Designing a nanobody against a Caulobacteraceae beta-helix protein

The target is a right-handed parallel beta-helix repeat-containing protein from Caulobacteraceae.

Target sequence: MTDAAPITVTIDPTLADRTTYEKQGVWLPAFAMGHIQAGKTVIDGKTFTDCVIEGPAVLYATENVYFDNCNLGITANGANLLLQTVGEKVTGVIAFSNTTFVRCRFVGIGFTGHPDFMKQIAENLQIIGGGEA

Starting nanobody, numbered sequentially along the chain: QVQLVESGGGLVRTGGSLRLSCAASGSVNSYHLFKWYRQAPGLQREWIATIYGKRLARYASSVEGRFTGSRENEETVYLYLNNLEPEDTAVYYCEVSPQFSRTSYWGQGTQVTVSS

All structures and effects on binding described here are computed predictions, and none has been tested by experiment.

1. With the starting nanobody as the template, what does Y31D/T50N/L56I do? Result: The candidate is far inferior by the score, and its position on the target is uncertain. In the template, binder Tyr31 in CDR1 rests against target Asp116 and Phe117, while binder Leu56 in CDR2 meets target Tyr66. An aspartate beside Asp116 could be repelled, though any of the three changes may be responsible.

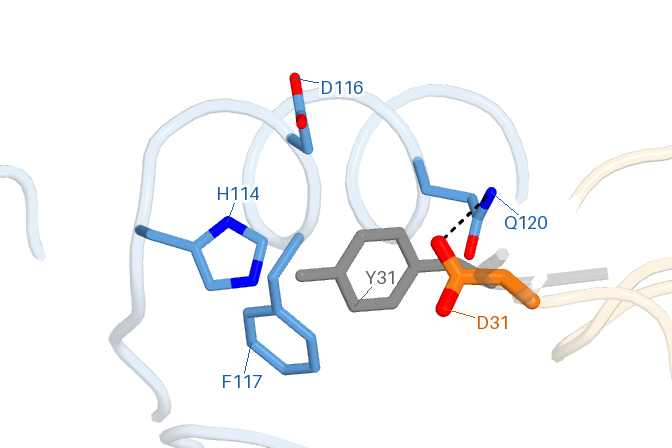
Y31D beside target Asp116, Phe117 and Gln120, with the old side chain gray, the new one orange and target residues blue. Each close-up shows one of several predicted models, with close polar atoms joined by dashes; the discussion ignores those that don't recur across predictions.

2. How does N29Q/R58I/F100M fare? Result: By the score it is far inferior, with no reliable binding geometry. Binder Arg58 had formed a salt bridge to target Asp68, which isoleucine cannot do. Binder Phe100 in CDR3 had nestled among hydrophobic target residues Phe67, Leu72, Phe117 and Ile121, whereas binder Asn29 only grazed the surface. Losing the charge or the ring could matter.

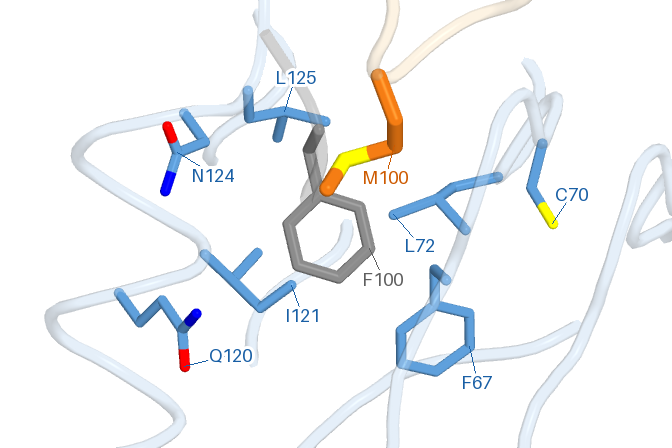
F100M among target Phe67, Leu72 and Ile121.

3. What follows from the smaller residues of Y31S/P98G? Result: The score is about level, so the template stays. Binder Ser31 gives up target Phe117 but still touches Asp116 and hydrogen-bonds to Gln120. Binder Gly98 only brushes Gln120, where proline had rested, and binder Phe100 gains target Ile128. A ring at position 31 appears dispensable here.

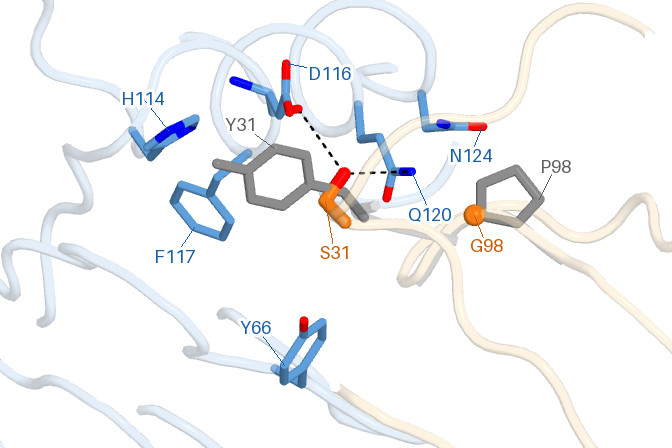
Y31S/P98G near target Asp116, Phe117 and Gln120.

4. What if two aromatic residues become small or polar, as in Y52T/F100Q? Result: The candidate roughly ties with the template and is not adopted. Binder Thr52 keeps contact with target Tyr66 and hydrogen-bonds to Thr100 instead of Asp68. Binder Gln100 leaves target Phe117 and Ile121 but bonds to the backbone of Asn69 and Cys70. New polar contacts may offset the lost packing.

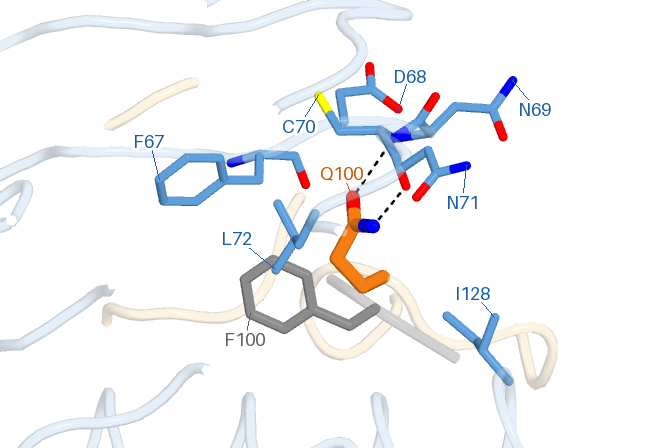
F100Q beside target Phe67, Asn69, Cys70 and Leu72.

5. Where does K35R/Y52F/P98R land? Result: It is inferior by the score and cannot be placed with confidence. In the template, target Asp68 receives a salt bridge from binder Lys35 and a hydrogen bond from binder Tyr52. Phenylalanine lacks the hydroxyl for that bond, and the two arginines may crowd the interface, but these effects cannot be separated.

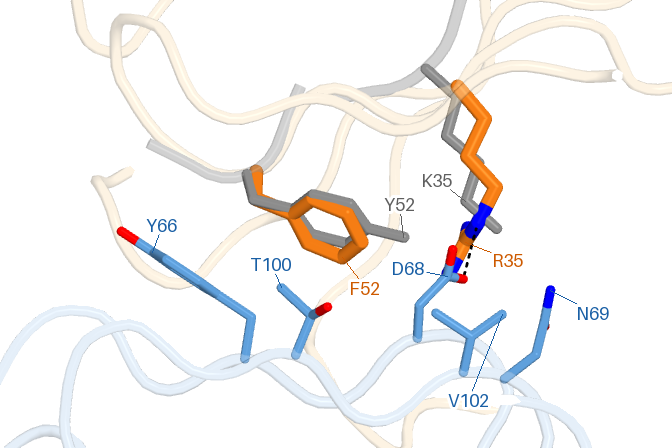
Y52F/K35R around target Tyr66, Asp68 and Thr100.

6. How does G53I/S101G compare? Result: The score is essentially unchanged, and the template stands. Binder Ile53 leans on target Tyr66, which glycine hardly reached, while binder Gly101 loses serine's faint contact with target Asn124. The effects may cancel, or both may be small.

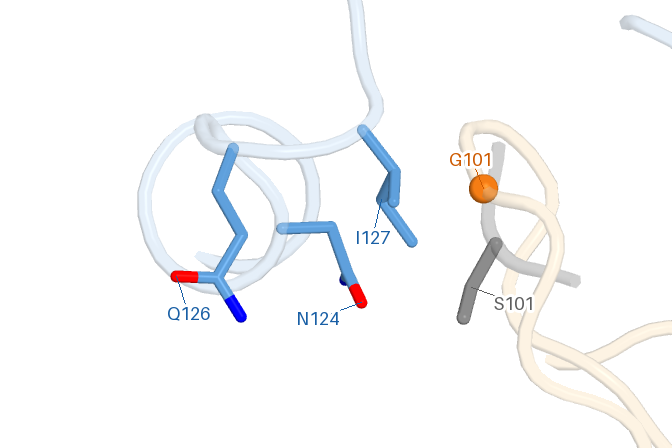
S101G near target Asn124, Gln126 and Ile127.

7. What comes of K35Y/Y52H/R58F? Result: This candidate is far inferior by the score, and no dependable complex emerges. It removes binder Lys35 and Arg58, both salt-bridge partners of target Asp68, and replaces the tyrosine that hydrogen-bonds there. Covering a carboxylate without a countercharge is generally costly, which is a plausible explanation.

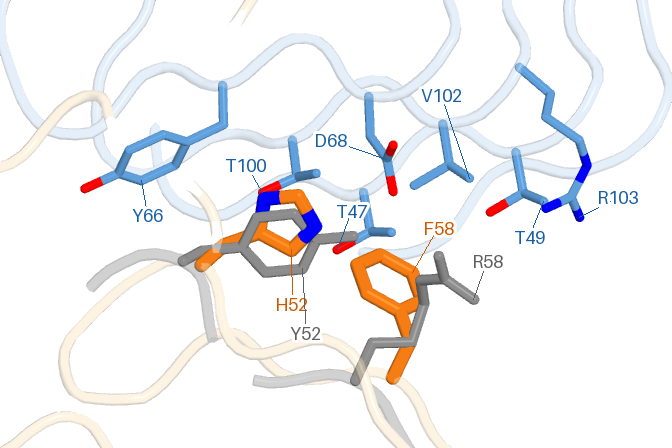
Y52H/R58F near target Tyr66, Asp68, Val102 and Arg103.

8. What is the effect of Y31L/S101R? Result: It scores about the same, and neither change is kept. Binder Leu31 covers target Asp116, Phe117 and Gln120, and binder Arg101 reaches target Asn124 more fully than serine did. Leucine seems able to stand in for the ring against this helix.

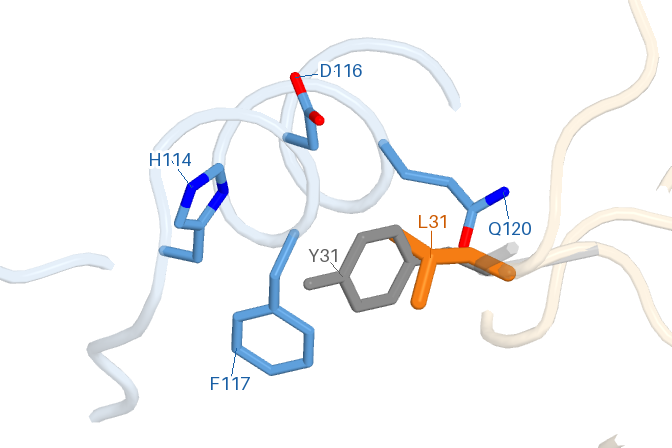
Y31L against target Asp116, Phe117 and Gln120.

9. How does L56Q/P98G turn out? Result: Superior by the score, it becomes the template. Binder Gln56 keeps leucine's contact with target Tyr66, adds Asn98 and hydrogen-bonds to the backbone of Asn64. An amide plausibly suits these polar loop residues better than a hydrocarbon does. Binder Gly98 again only skims target Gln120. The contacts point toward Gln56, although neither change is tried alone.

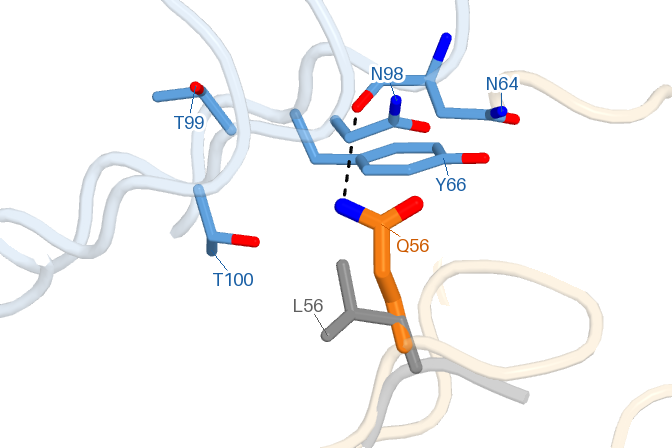
L56Q beside target Asn64, Tyr66 and Asn98.

10. What does F31, Y32 and S53 together, written Y31F/H32Y/G53S, do to this template? Result: The candidate is superior by the score, and all three changes carry forward. Binder Phe31 lies against target Asp116, Phe117 and Gln120, giving up contact with His114 and a backbone hydrogen bond to Gln120. Binder Ser53 settles against target Tyr66 as binder Leu33 leaves it, and binder Tyr32 makes no lasting contact. A closer fit is possible, but no single change can take the credit.

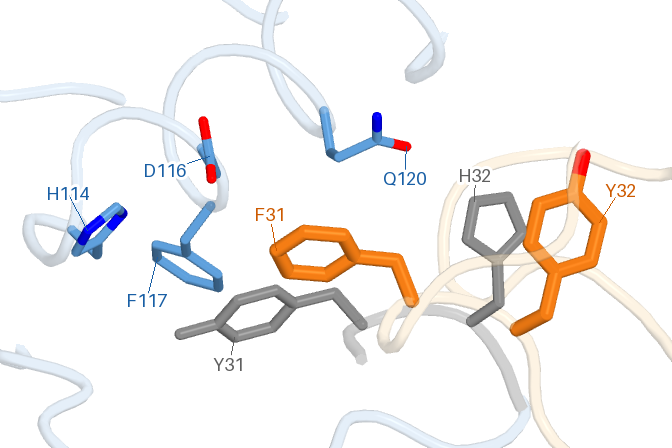
Y31F/H32Y near target His114, Asp116, Phe117 and Gln120.

11. What happens with S30H/Q99Y/R102L? Result: The score marks it far inferior, and its placement is unresolved. In the template, binder Gln99 lies on target Tyr66 and hydrogen-bonds to the backbone of Phe67, while binder Ser30 and Arg102 make only glancing contacts. A bulky tyrosine may be unable to reproduce that bond to the target strand, though the other changes could contribute.

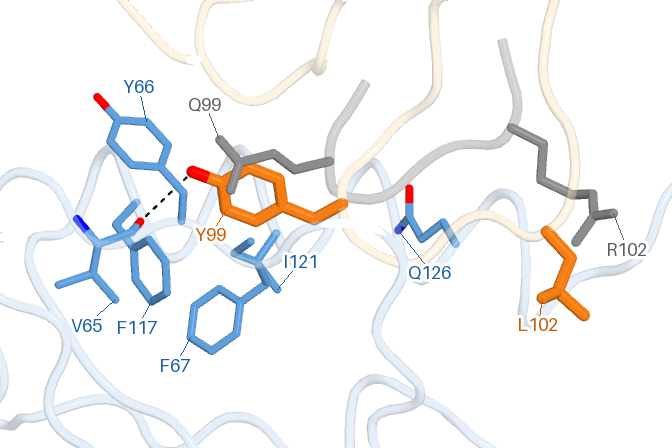
Q99Y/R102L near target Tyr66, Phe67 and Gln126.

12. How does T50P/Y52F/Q99L perform? Result: It is far inferior by the score, with no trustworthy arrangement on the target. The new side chains cannot make the hydrogen bonds from binder Tyr52 to target Asp68 or from binder Gln99 to the backbone of target Phe67. Proline at position 50 might also distort the nanobody's own strand.

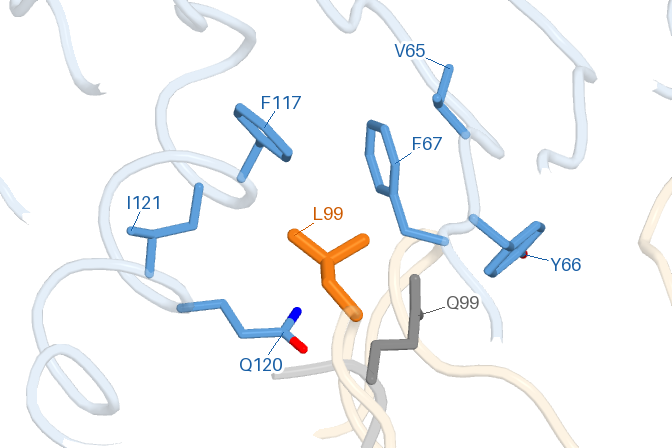
Q99L beside target Val65, Tyr66 and Phe67.

13. Where does F31W/S53R/F100L stand? Result: By the score, it is far inferior to the template. The binder shifts, with its Trp31 leaving target Gln120 and reaching Glu63, Val65 and His114, and its Arg53 adding target Asn64. Binder Gln56 loses its bond to Asn64, and binder Leu100 retains only target Leu72 and Ile121. Extra bulk may displace the binder while leucine fills the hydrophobic patch less completely.

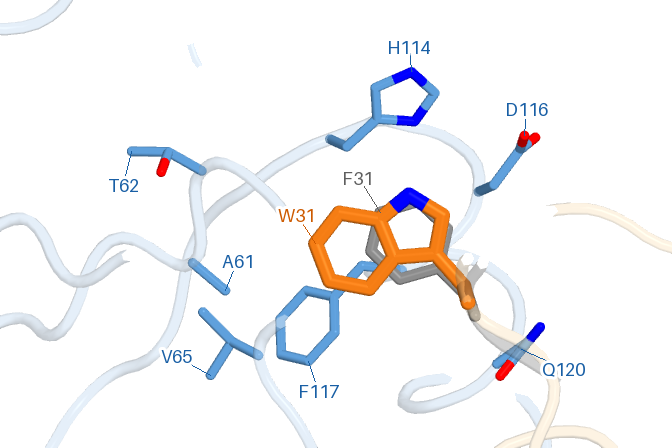
F31W near target Val65, His114, Asp116 and Phe117, with the old binder laid onto the new pose.

14. What does replacing two arginines, R55N/R102G, bring? Result: The candidate proves far inferior by the score. Binder position 55 has no stable target contact before or after, and binder Arg102 had only grazed target Gln126, a touch that glycine loses. Binder Leu33 regains target Tyr66. The contacts do not explain so large a drop.

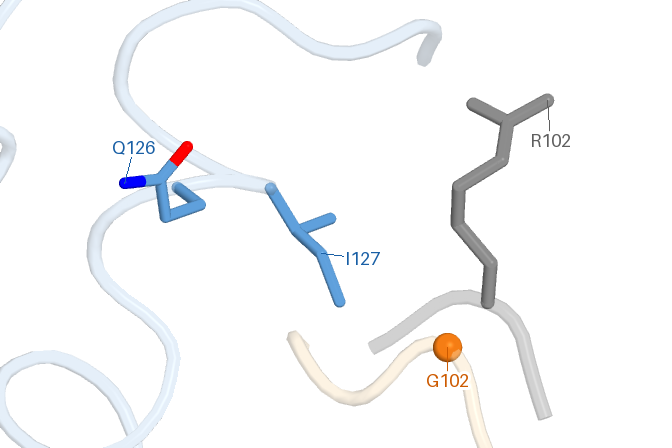
R102G near target Gln126 and Ile127.

15. How does F31H/Q56I measure up? Result: It is inferior by the score. Binder His31 hydrogen-bonds to target Asp116 but leaves Phe117. Binder Ile56 touches target Asn64 without bonding to it and loses Tyr66 and Asn98, while binder Ser53 also parts from Tyr66. This fits a useful role for glutamine at position 56, without isolating it.

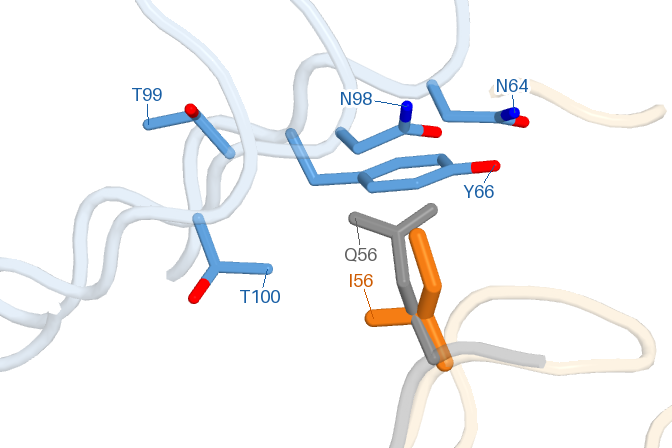
Q56I beside target Asn64, Tyr66 and Asn98.

16. What about R58L/Q99T? Result: This pair is far inferior by the score. Binder Leu58 still meets target Val102 but forms no salt bridge with Asp68, and the shorter binder Thr99 touches target Phe67 without bonding to its backbone. Binder Gln56 gains a hydrogen bond to target Thr100, and binder Phe100 reaches target Ile128, yet the lost polar links apparently count for more.

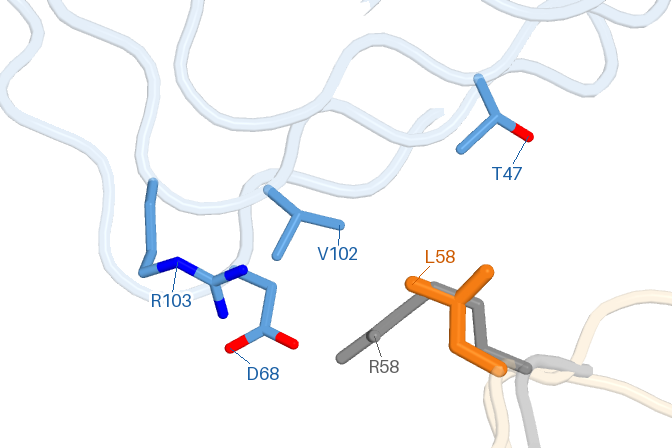
R58L near target Asp68, Val102 and Arg103.

17. What does N29Q/T50N/S101G yield? Result: It is far inferior by the score and has no well-defined place on the target. Binder Ser101 had rested on target Asn124, while binder Asn29 and Thr50 scarcely touched target Gln120 and Asp68, respectively. Candidate 6 tolerates S101G on an earlier template, whereas T50N and N29Q appear in candidates 1 and 2. That casts suspicion on those two changes, though their contacts offer little explanation.

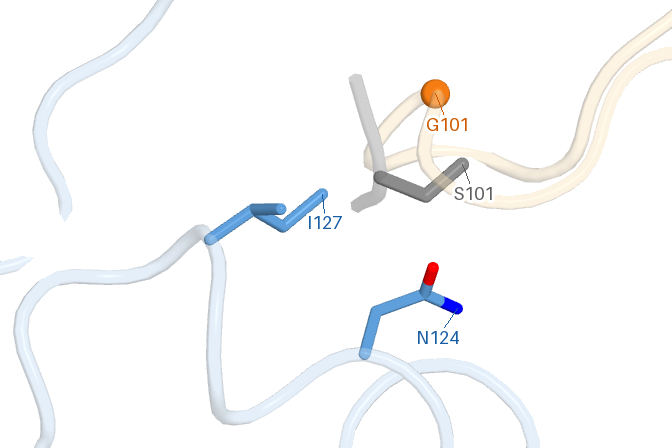
S101G beside target Asn124 and Ile127.

The best design is candidate 10, which carries Y31F/H32Y/G53S/L56Q/P98G. It is far superior to the starting nanobody by the score, and its interface is predicted with moderate confidence.

Final sequence: QVQLVESGGGLVRTGGSLRLSCAASGSVNSFYLFKWYRQAPGLQREWIATIYSKRQARYASSVEGRFTGSRENEETVYLYLNNLEPEDTAVYYCEVSGQFSRTSYWGQGTQVTVSS

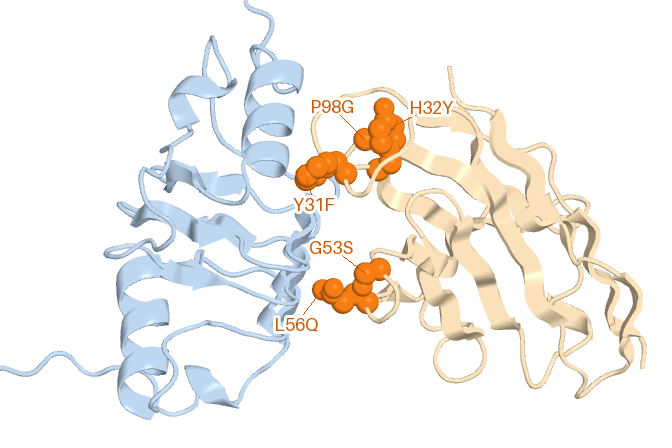
The final complex, with the target pale blue, the binder pale orange and side chains that differ from the start as orange spheres.

The predictions favor a binder that surrounds target Asp68 with positive charge from Lys35 and Arg58, supported by a hydrogen bond from Tyr52. They also favor glutamines at binder positions 56 and 99, whose amides reach the target backbone at Asn64 and Phe67 while both side chains lie against Tyr66. Binder Phe31 covers the target helix at Asp116, Phe117 and Gln120, and binder Phe100 occupies the hydrophobic patch around target Phe67, Leu72 and Ile121. There is some latitude, since serine or leucine at 31, and Thr52 paired with Gln100, occur in candidates that score about level.

The predictions disfavor candidates that remove the salt bridges to Asp68, replace either glutamine, or put aspartate or tryptophan at binder position 31. Changes to binder Asn29, Thr50, Arg55 and Arg102 also call for caution, despite their slight or absent contacts. Because every candidate combines changes, these preferences remain inferences about the individual positions.